The site on this bacterial protein, a putative PIN-family toxin component of a toxin-antitoxin system, posed a mixed chemical problem. Its largely helical face set hydrophobic side chains among acidic and basic ones, and covering such a surface risks stripping water from charged groups. Every binding effect described here was predicted by computation rather than measured, as was every structure.

Target sequence: MKVIIDTNVLLSAAWKDKTPEEVVLWILSQDDWEWVVSEDILTEYREVIHREKFGLDSEILDRWETIIRELTTLIDINIDIEFPRDKRDAKFLACALISQADYFITGDKDFSEAKKIINTTVISVSAFKNLVIQK

Starting nanobody (VHH): QVQLQESGGGLVQAGGSLRLSCVASGRISSFYIMVWFRQAPGKERKFVAAILQDSTVYAESVKGRFTISRDNAKNTVHLQMNSLKPEDTAVYYCHSLDLTTLEKYWGKGTQVTVSS

Computed backbone of the complex, before any changes:
């Protein structure tokens, strides 16, 4: 199984918010699940978790930096894929297409139910816990 | 090279308790995920619980009954299993992912049998 994690879910897990942290730890604990990323996604992850306004402790930062560098599966996005409508999400959609990801986990409050984009289920962190982890 | 050894399994009546231990021998870092899996006869291995530092996650079937904990001084992780049910009968494996070396280790398992 392959999963893409939205940057805001990663940040919430780093802040030790209960549900995001549980979901990310569960994924890291599975031997048949992969957390997939692209270089653009990794760049965004690193930029966001190091923002001073979030005030993350240096020990927490070092741990999450090691996790995202070493425990993610890097997908090479060498293909020009155009996403005409939402440039903010374009890097995640490109990664989902190329990796054939099973899930994209987001904290977007506009998602009331699981959706499917191409072959990827777009799902909230709370819905992933309730429908995938707790099932 | 790290070796994991489970202990504390056995035969217990339904409603009883057991405490499993997983001891890591060799050089394991202080930054690792420890996971308990279980495998009932003829079934796939299933996730039970995981711990990273002080963060924990549980399978829904064991939540509120099982508690995972660490003793860093002894390189030991425990699984306290309370209110045991016959469906908890399985071989319990510990599994570690060292986040510094990226090495993965499996224990040989310990049998837990819960009689009705």
């Amino acid at each position: 199984m392959k999963v893409i994690i939205d940057t805001n879910v990663l940040l919430s897990a780093a802040w030790k918010d209960k549900t995001p942290e549980e979901v990310v730890l569960w994924i890291l604990s599975q031997d048949d699940w992969e957390w997939v990323v692209s270089e653009d996604i990794l760049t965004e992850y690193r930029e966001v978790i190091h923002r001073e306004k979030f005030g993350l402790d240096s020990e927490i930062l070092d741990r999450w930096e090691t996790i995202i560098r070493e425990l993610t599966t890097l997908i090479d996005i060498n293909i020009d894929i155009e996403f005409p409508r939402d440039k903010r999400d374009a890097k995640f959609l490109a990664c989902a297409l190329i990796s054939q990801a099973d899930y994209f986990i987001t904290g977007d409050k506009d998602f009331s139910e699981a959706k499917k984009i191409i072959n990827t289920t777009v799902i909230s962190v709370s819905a992933f816990k309730n429908l995938v982890i707790q099932k | 090279q790290v070796q994991l050894q489970e202990s504390g399994g056995g035969l217990v009546q339904a409603g009883g308790s057991l405490r499993l231990s997983c001891v890591a021998s060799g050089r394991i870092s202080s930054f690792y995920i420890m996971v308990w899996f279980r495998q009932a006869p003829g079934k796939e291995r299933k996730f039970v619980a995981a711990i990273l530092q002080d963060s924990t996650v549980y399978a829904e079937s064991v939540k509120g009954r099982f508690t995972i904990s660490r003793d860093n001084a002894k390189n030991t992780v425990h699984l306290q299993m309370n209110s045991l049910k016959p469906e908890d009968t399985a071989v319990y494996y510990c599994h570690s992912l060292d986040l510094t070396t990226l090495e993965k280790y499996w224990g040989k398992g310990t049998q837990v049998t819960v009689s009705s």

Numbering was sequential along each chain, not by an antibody scheme. All swaps were in the binder, and each variant was compared with its parent, the best design up to that point. The parent changed only where stated.

## Variant 1

F31W+S55D replaced CDR1 Phe31, which lay against target Arg63 and Thr66, and CDR2 Ser55, which hydrogen-bonded to target Glu21. In silico, the pair lowered affinity. No reliable pose emerged, but Asp55 may have repelled Glu21.

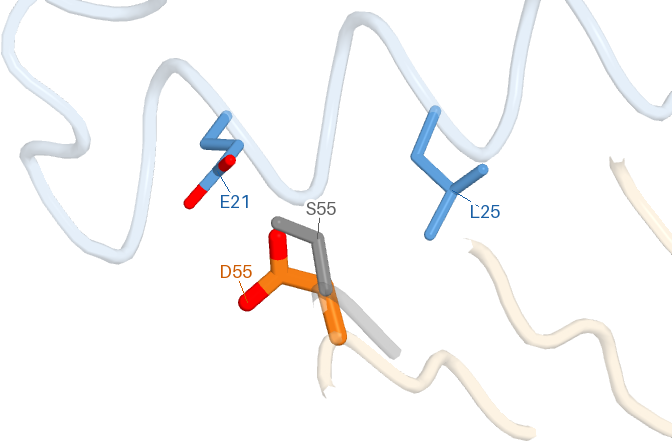
S55D near target Glu21 and Leu25, with the old side chain gray, the new one orange and target residues blue. Throughout, dashed lines are the polar contacts of just the one model drawn; the text counts only contacts that most of the models share.

## Variant 2

L52R+S55D changed CDR2 Leu52, which grazed target Leu25 and Ile67, and Ser55, the partner of target Glu21. The predicted consequence for complex formation was a large loss. The geometry was uncertain, though a charge beside hydrophobic residues may have compounded acid-acid repulsion.

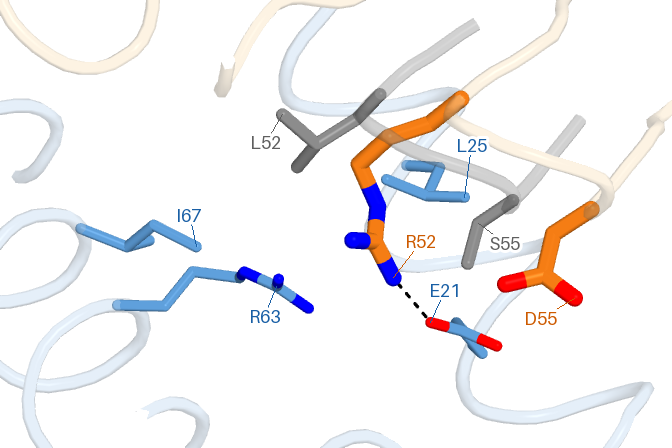
L52R+S55D with target Glu21, Leu25, Arg63 and Ile67.

## Variant 3

V35S+L99P altered CDR1 Val35, against target Ser29, and CDR3 Leu99, against target Leu71. The modelled binder ended up binding worse. It could not be placed confidently; lost nonpolar surface or a proline-constrained loop was a plausible cause.

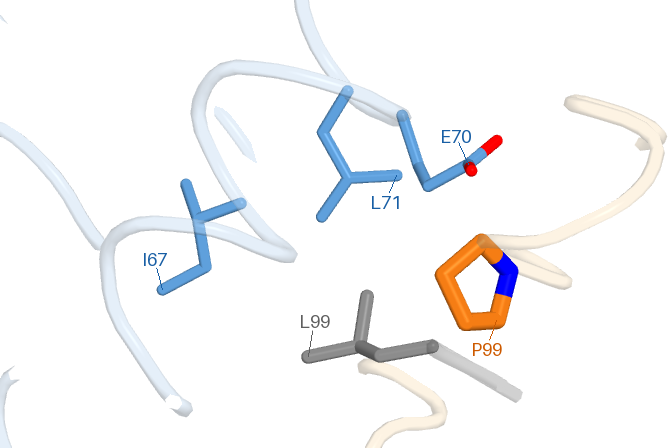
L99P with target Ile67, Glu70 and Leu71.

## Variant 4

Q53E+S55R replaced CDR2 Gln53, which rested on target Arg63, and Ser55, hydrogen-bonded to target Glu21. The swaps were predicted to render the binder stickier, and this variant became the parent. Glu53 formed a salt bridge with Arg63. Arg55 formed another with Glu21, lay against target Leu25 and hydrogen-bonded to the backbone of target Lys16. Pairing opposite charges probably helped, although neither swap was tested alone.

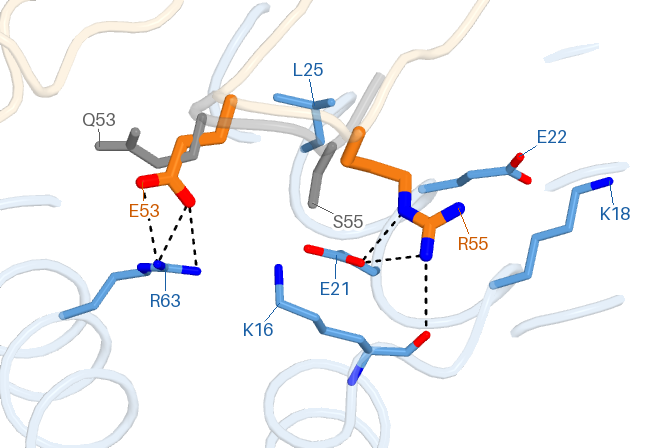
Q53E+S55R with target Lys16, Glu21, Leu25 and Arg63.

## Variant 5

V35Q+V57M lengthened Val35, beside target Ser29, and CDR2 Val57, on target Leu25 and Trp26. The pair was expected to weaken the complex greatly. No dependable structure resulted; the longer side chains perhaps lacked room.

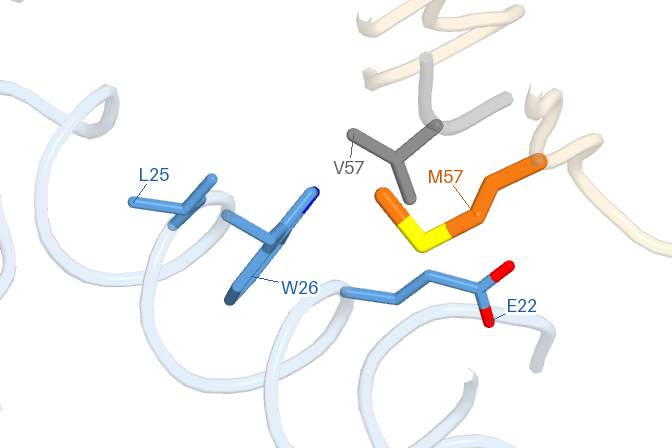
V57M with target Glu22, Leu25 and Trp26.

## Variant 6

L52D+T56W changed Leu52, on target Leu25, and CDR2 Thr56, which skimmed target Glu22 and Leu25. Computed affinity fell. Trp56 remained peripheral, while Asp52 still met Leu25 but, like binder Asp54, sat near target Glu21, suggesting repulsion among clustered carboxylates.

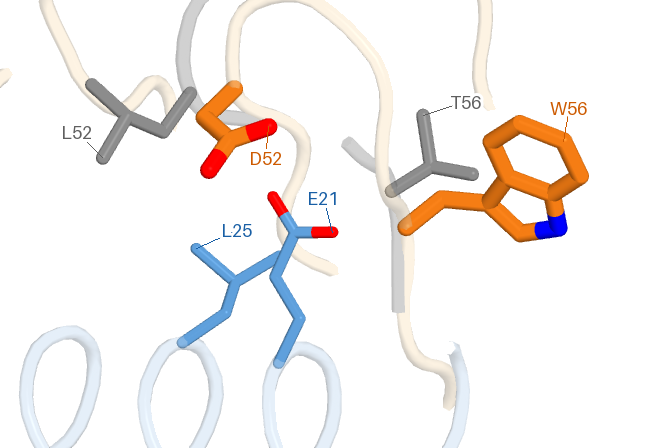
L52D+T56W with target Glu21 and Leu25.

## Variant 7

E53D+R55M altered the residues salt-bridged to target Arg63 and Glu21, respectively. It made little difference to predicted complex formation, and the parent was kept. Asp53 held Arg63, joined by binder Asp54, while Met55 lay against target Glu21, Leu25 and Trp64. These contacts may have offset the loss of the arginine's polar bonds.

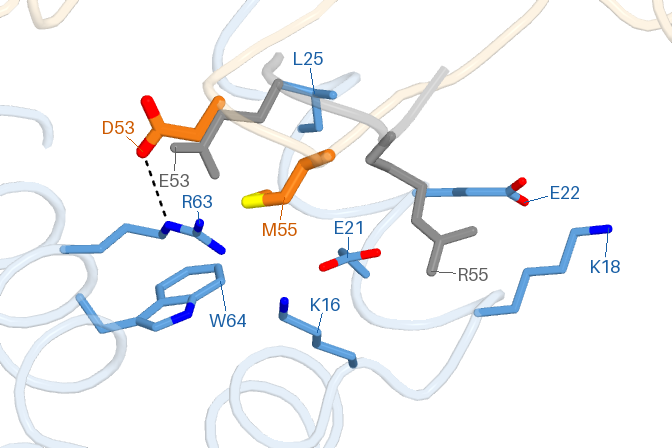
E53D+R55M with target Glu21, Leu25, Arg63 and Trp64.

## Variant 8

F31W+K104R replaced Phe31, against target Arg63 and Ile67, and CDR3 Lys104, which had no consistent partner. The modelled binder ended up binding better and became the parent. Trp31 kept the same neighbors, whereas Arg104 reached target Asp31 and hydrogen-bonded to the backbone of target Leu28, a residue that binder Leu97 now also touched. The new contacts made Arg104 the likelier contributor.

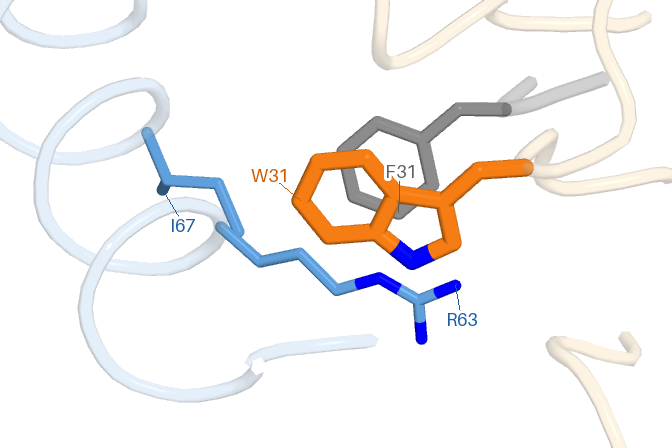
F31W with target Arg63 and Ile67.

## Variant 9

W31Q+I51D changed Trp31, on target Arg63 and Ile67, and CDR2 Ile51, which scarcely reached target Leu25. The swaps left the binder far less sticky in the prediction, with no trustworthy pose. This isoleucine usually faces a nanobody's core, so an aspartate may have disturbed the fold.

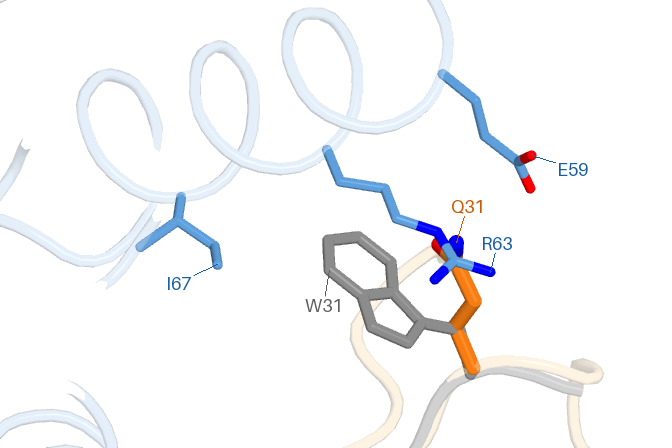
W31Q laid onto the parent's pose, with target Glu59, Arg63 and Ile67.

## Variant 10

R55E+R104N replaced Arg55, bonded to target Glu21 and the Lys16 backbone, and Arg104, bonded to the target Leu28 backbone. A much weaker complex was expected. Glu55 faced the like charges of target Glu21 and Glu22, and Asn104 found no stable partner. Repulsion and lost hydrogen bonds probably both contributed.

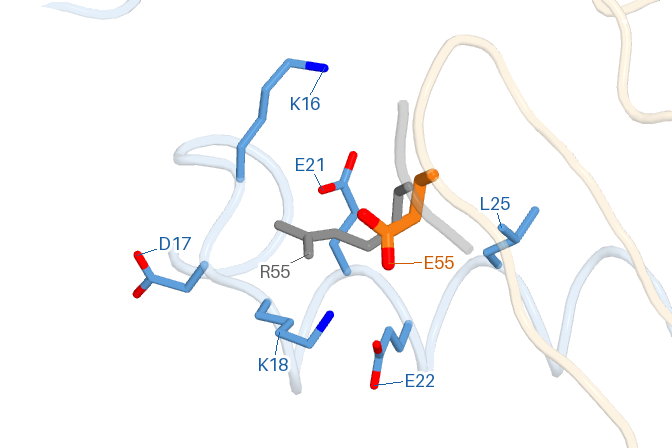
R55E with target Lys16, Glu21, Glu22 and Leu25.

## Variant 11

V35L+L97I altered Val35, on target Ser29, and CDR3 Leu97, on target Leu28 and Leu71. In silico, affinity dropped. Leu35 still met Ser29, but Ile97 only brushed Leu28, which also lost its contact with binder Ile33 and its hydrogen bond from binder Arg104. Shape apparently mattered here even when hydrophobicity was preserved.

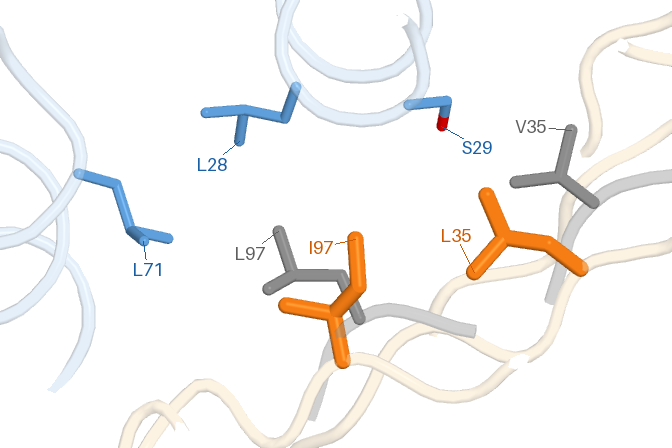
V35L+L97I with target Leu28, Ser29 and Leu71.

## Variant 12

W31S+L102I replaced Trp31, against target Arg63 and Ile67, and CDR3 Leu102, against target Glu70 and Leu71. The computed consequence was a gain in complex formation, and both swaps were carried forward. Ser31 hardly touched Arg63, but binder Leu99 now lay against it. Ile102 added target Thr66, and binder Trp106 met target Asp31. Better seating of CDR3 may have outweighed the lost aromatic contact.

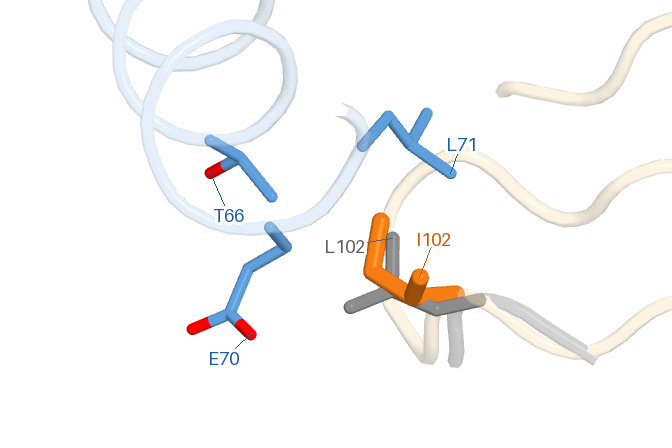
L102I with target Thr66, Glu70 and Leu71.

## Variant 13

A50V+L99A changed CDR2 Ala50, which grazed target Leu25 and Ser29, and Leu99, on target Arg63 and Ile67. The modelled binder ended up binding far worse. Val50 engaged both its neighbors, but Ala99 made only glancing contacts and binder Leu97 left target Leu28. Weakened CDR3 packing was a likely cause, though Val50 may also have shifted the binder.

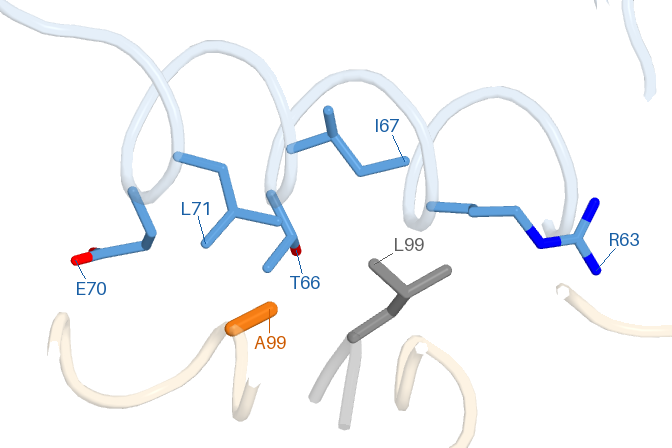
L99A with target Arg63, Thr66, Ile67, Glu70 and Leu71.

## Variant 14

V35L+R55K altered Val35, beside target Ser29, and Arg55, bonded to target Glu21 and the Lys16 backbone. These swaps were predicted to make the binder much less sticky. No convincing pose was found. Leucine may have crowded the interface, and lysine, despite its charge, may have matched neither arginine's hydrogen bonding nor methionine's packing.

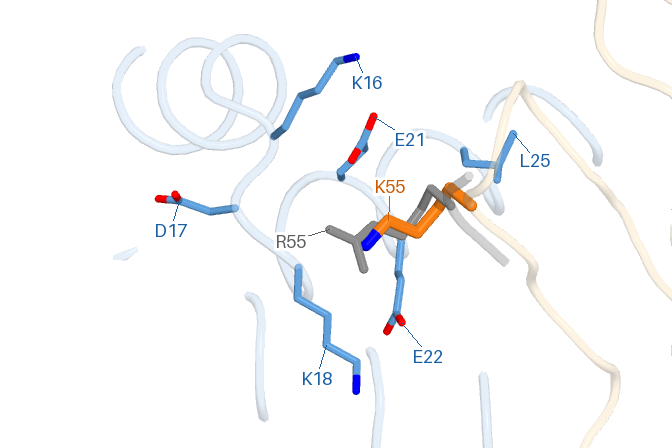
R55K with target Lys16, Lys18, Glu21 and Leu25.

## Variant 15

V57W+R104M replaced Val57, on target Glu22 and Leu25, and Arg104, which engaged target Leu28 and Asp31. The pair was expected to weaken the complex severely. The arrangement was unresolved, but tryptophan was plausibly too bulky, and methionine's side chain could not donate arginine's hydrogen bond.

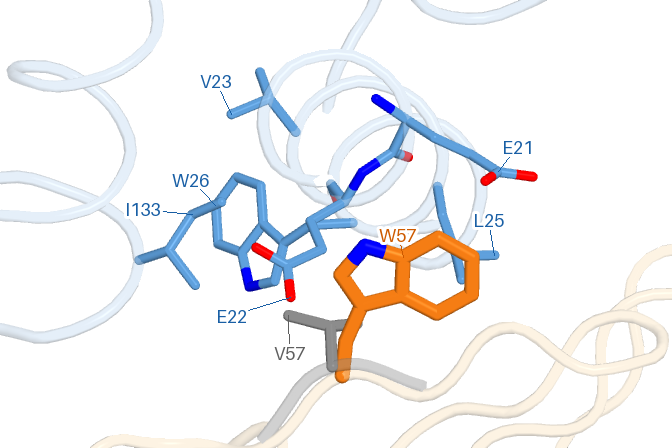
V57W laid onto the parent's pose, with target Glu22, Leu25, Trp26 and Ile133.

## Variant 16

S31E+R104N changed Ser31, at the edge of target Arg63, and Arg104, the partner of target Leu28 and Asp31. Calculated affinity decreased. Binder Glu31 gained a salt bridge to Arg63 but approached target Glu59. Asn104 made no lasting contact, and binder Leu97, Leu99 and Trp106 each lost an interaction. A looser CDR3 and the nearby like charge probably outweighed the new bridge.

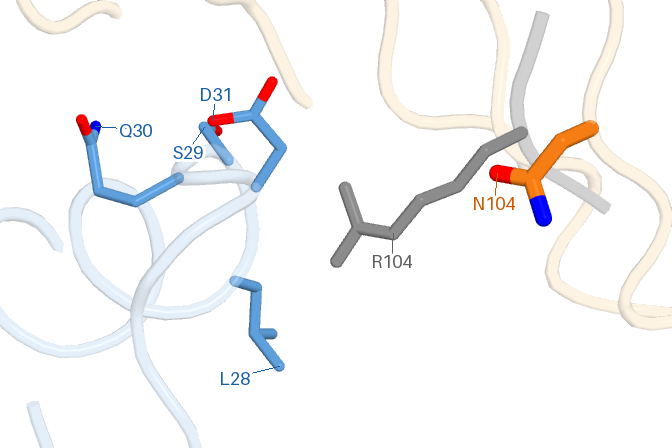
R104N with target Leu28, Ser29, Gln30 and Asp31.

## Variant 17

L52K+R104G replaced Leu52, on target Leu25, and Arg104, hydrogen-bonded to the target Leu28 backbone. Predicted complex formation suffered a large loss. No reliable pose was obtained, but the result echoed earlier variants that put a charge at position 52 or removed Arg104.

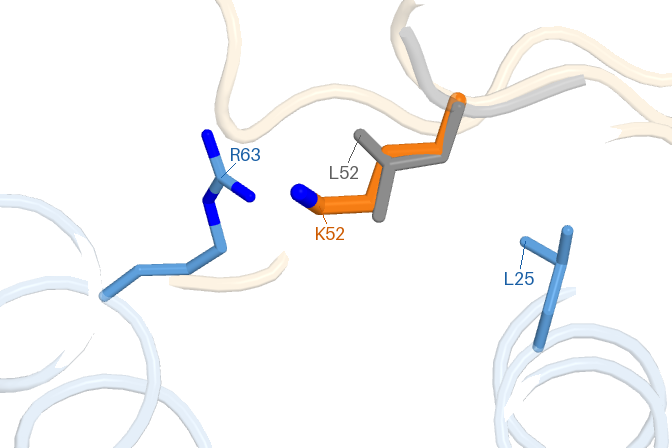
L52K laid onto the parent's pose, with target Leu25 and Arg63.

## Variant 18

Y58V+I102L changed CDR2 Tyr58, which had no persistent target contact, and Ile102, on target Thr66, Glu70 and Leu71. The modelled binder ended up binding worse. Val58 likewise lacked a partner and Leu102 touched the same residues, so the contacts did not explain the loss.

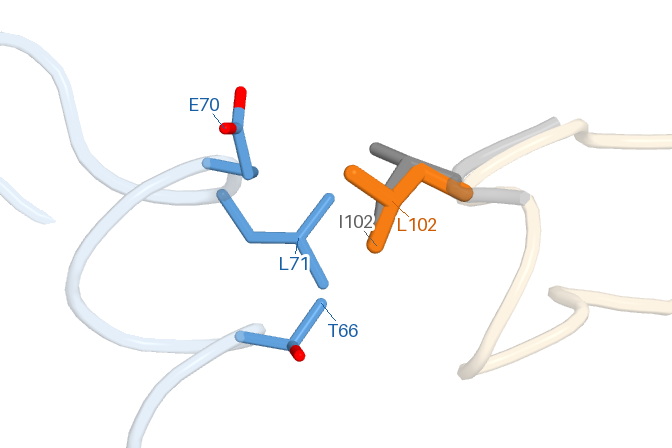
I102L with target Thr66, Glu70 and Leu71.

## What the predictions favored

The best design was variant 12, carrying F31S+Q53E+S55R+L102I+K104R relative to the start. It was predicted to bind far better than the starting nanobody, through a confidently modelled interface.

Final sequence: QVQLQESGGGLVQAGGSLRLSCVASGRISSSYIMVWFRQAPGKERKFVAAILEDRTVYAESVKGRFTISRDNAKNTVHLQMNSLKPEDTAVYYCHSLDLTTIERYWGKGTQVTVSS

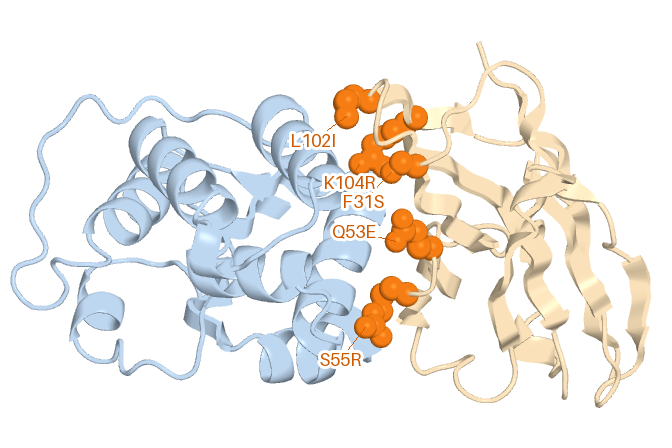
The final complex, with the target pale blue, the binder pale orange and side chains differing from the start as orange spheres.

The predictions favored a closely fitted hydrophobic center. Binder Ile33, Leu52 and Val57 covered target Leu25, with binder Val35 on target Ser29 and binder Phe47 on target Trp26. In CDR3, the aliphatic Leu97, Leu99 and Ile102 spanned target Leu28, Ile67 and Leu71.

Around this center they favored matched polar groups on the binder: an acid at 53 for target Arg63, arginine at 104 for the target Leu28 backbone and Asp31, and arginine at 55 for target Glu21 and the Lys16 backbone. Methionine at 55 served about as well alongside Asp53, and binder position 31 needed no aromatic ring.

They disfavored binders with an acid at 55, either charge at 52, larger residues at 57, or replacements for Val35, Leu99 or Arg104. Because every swap had a companion, these preferences for single positions remained inferences.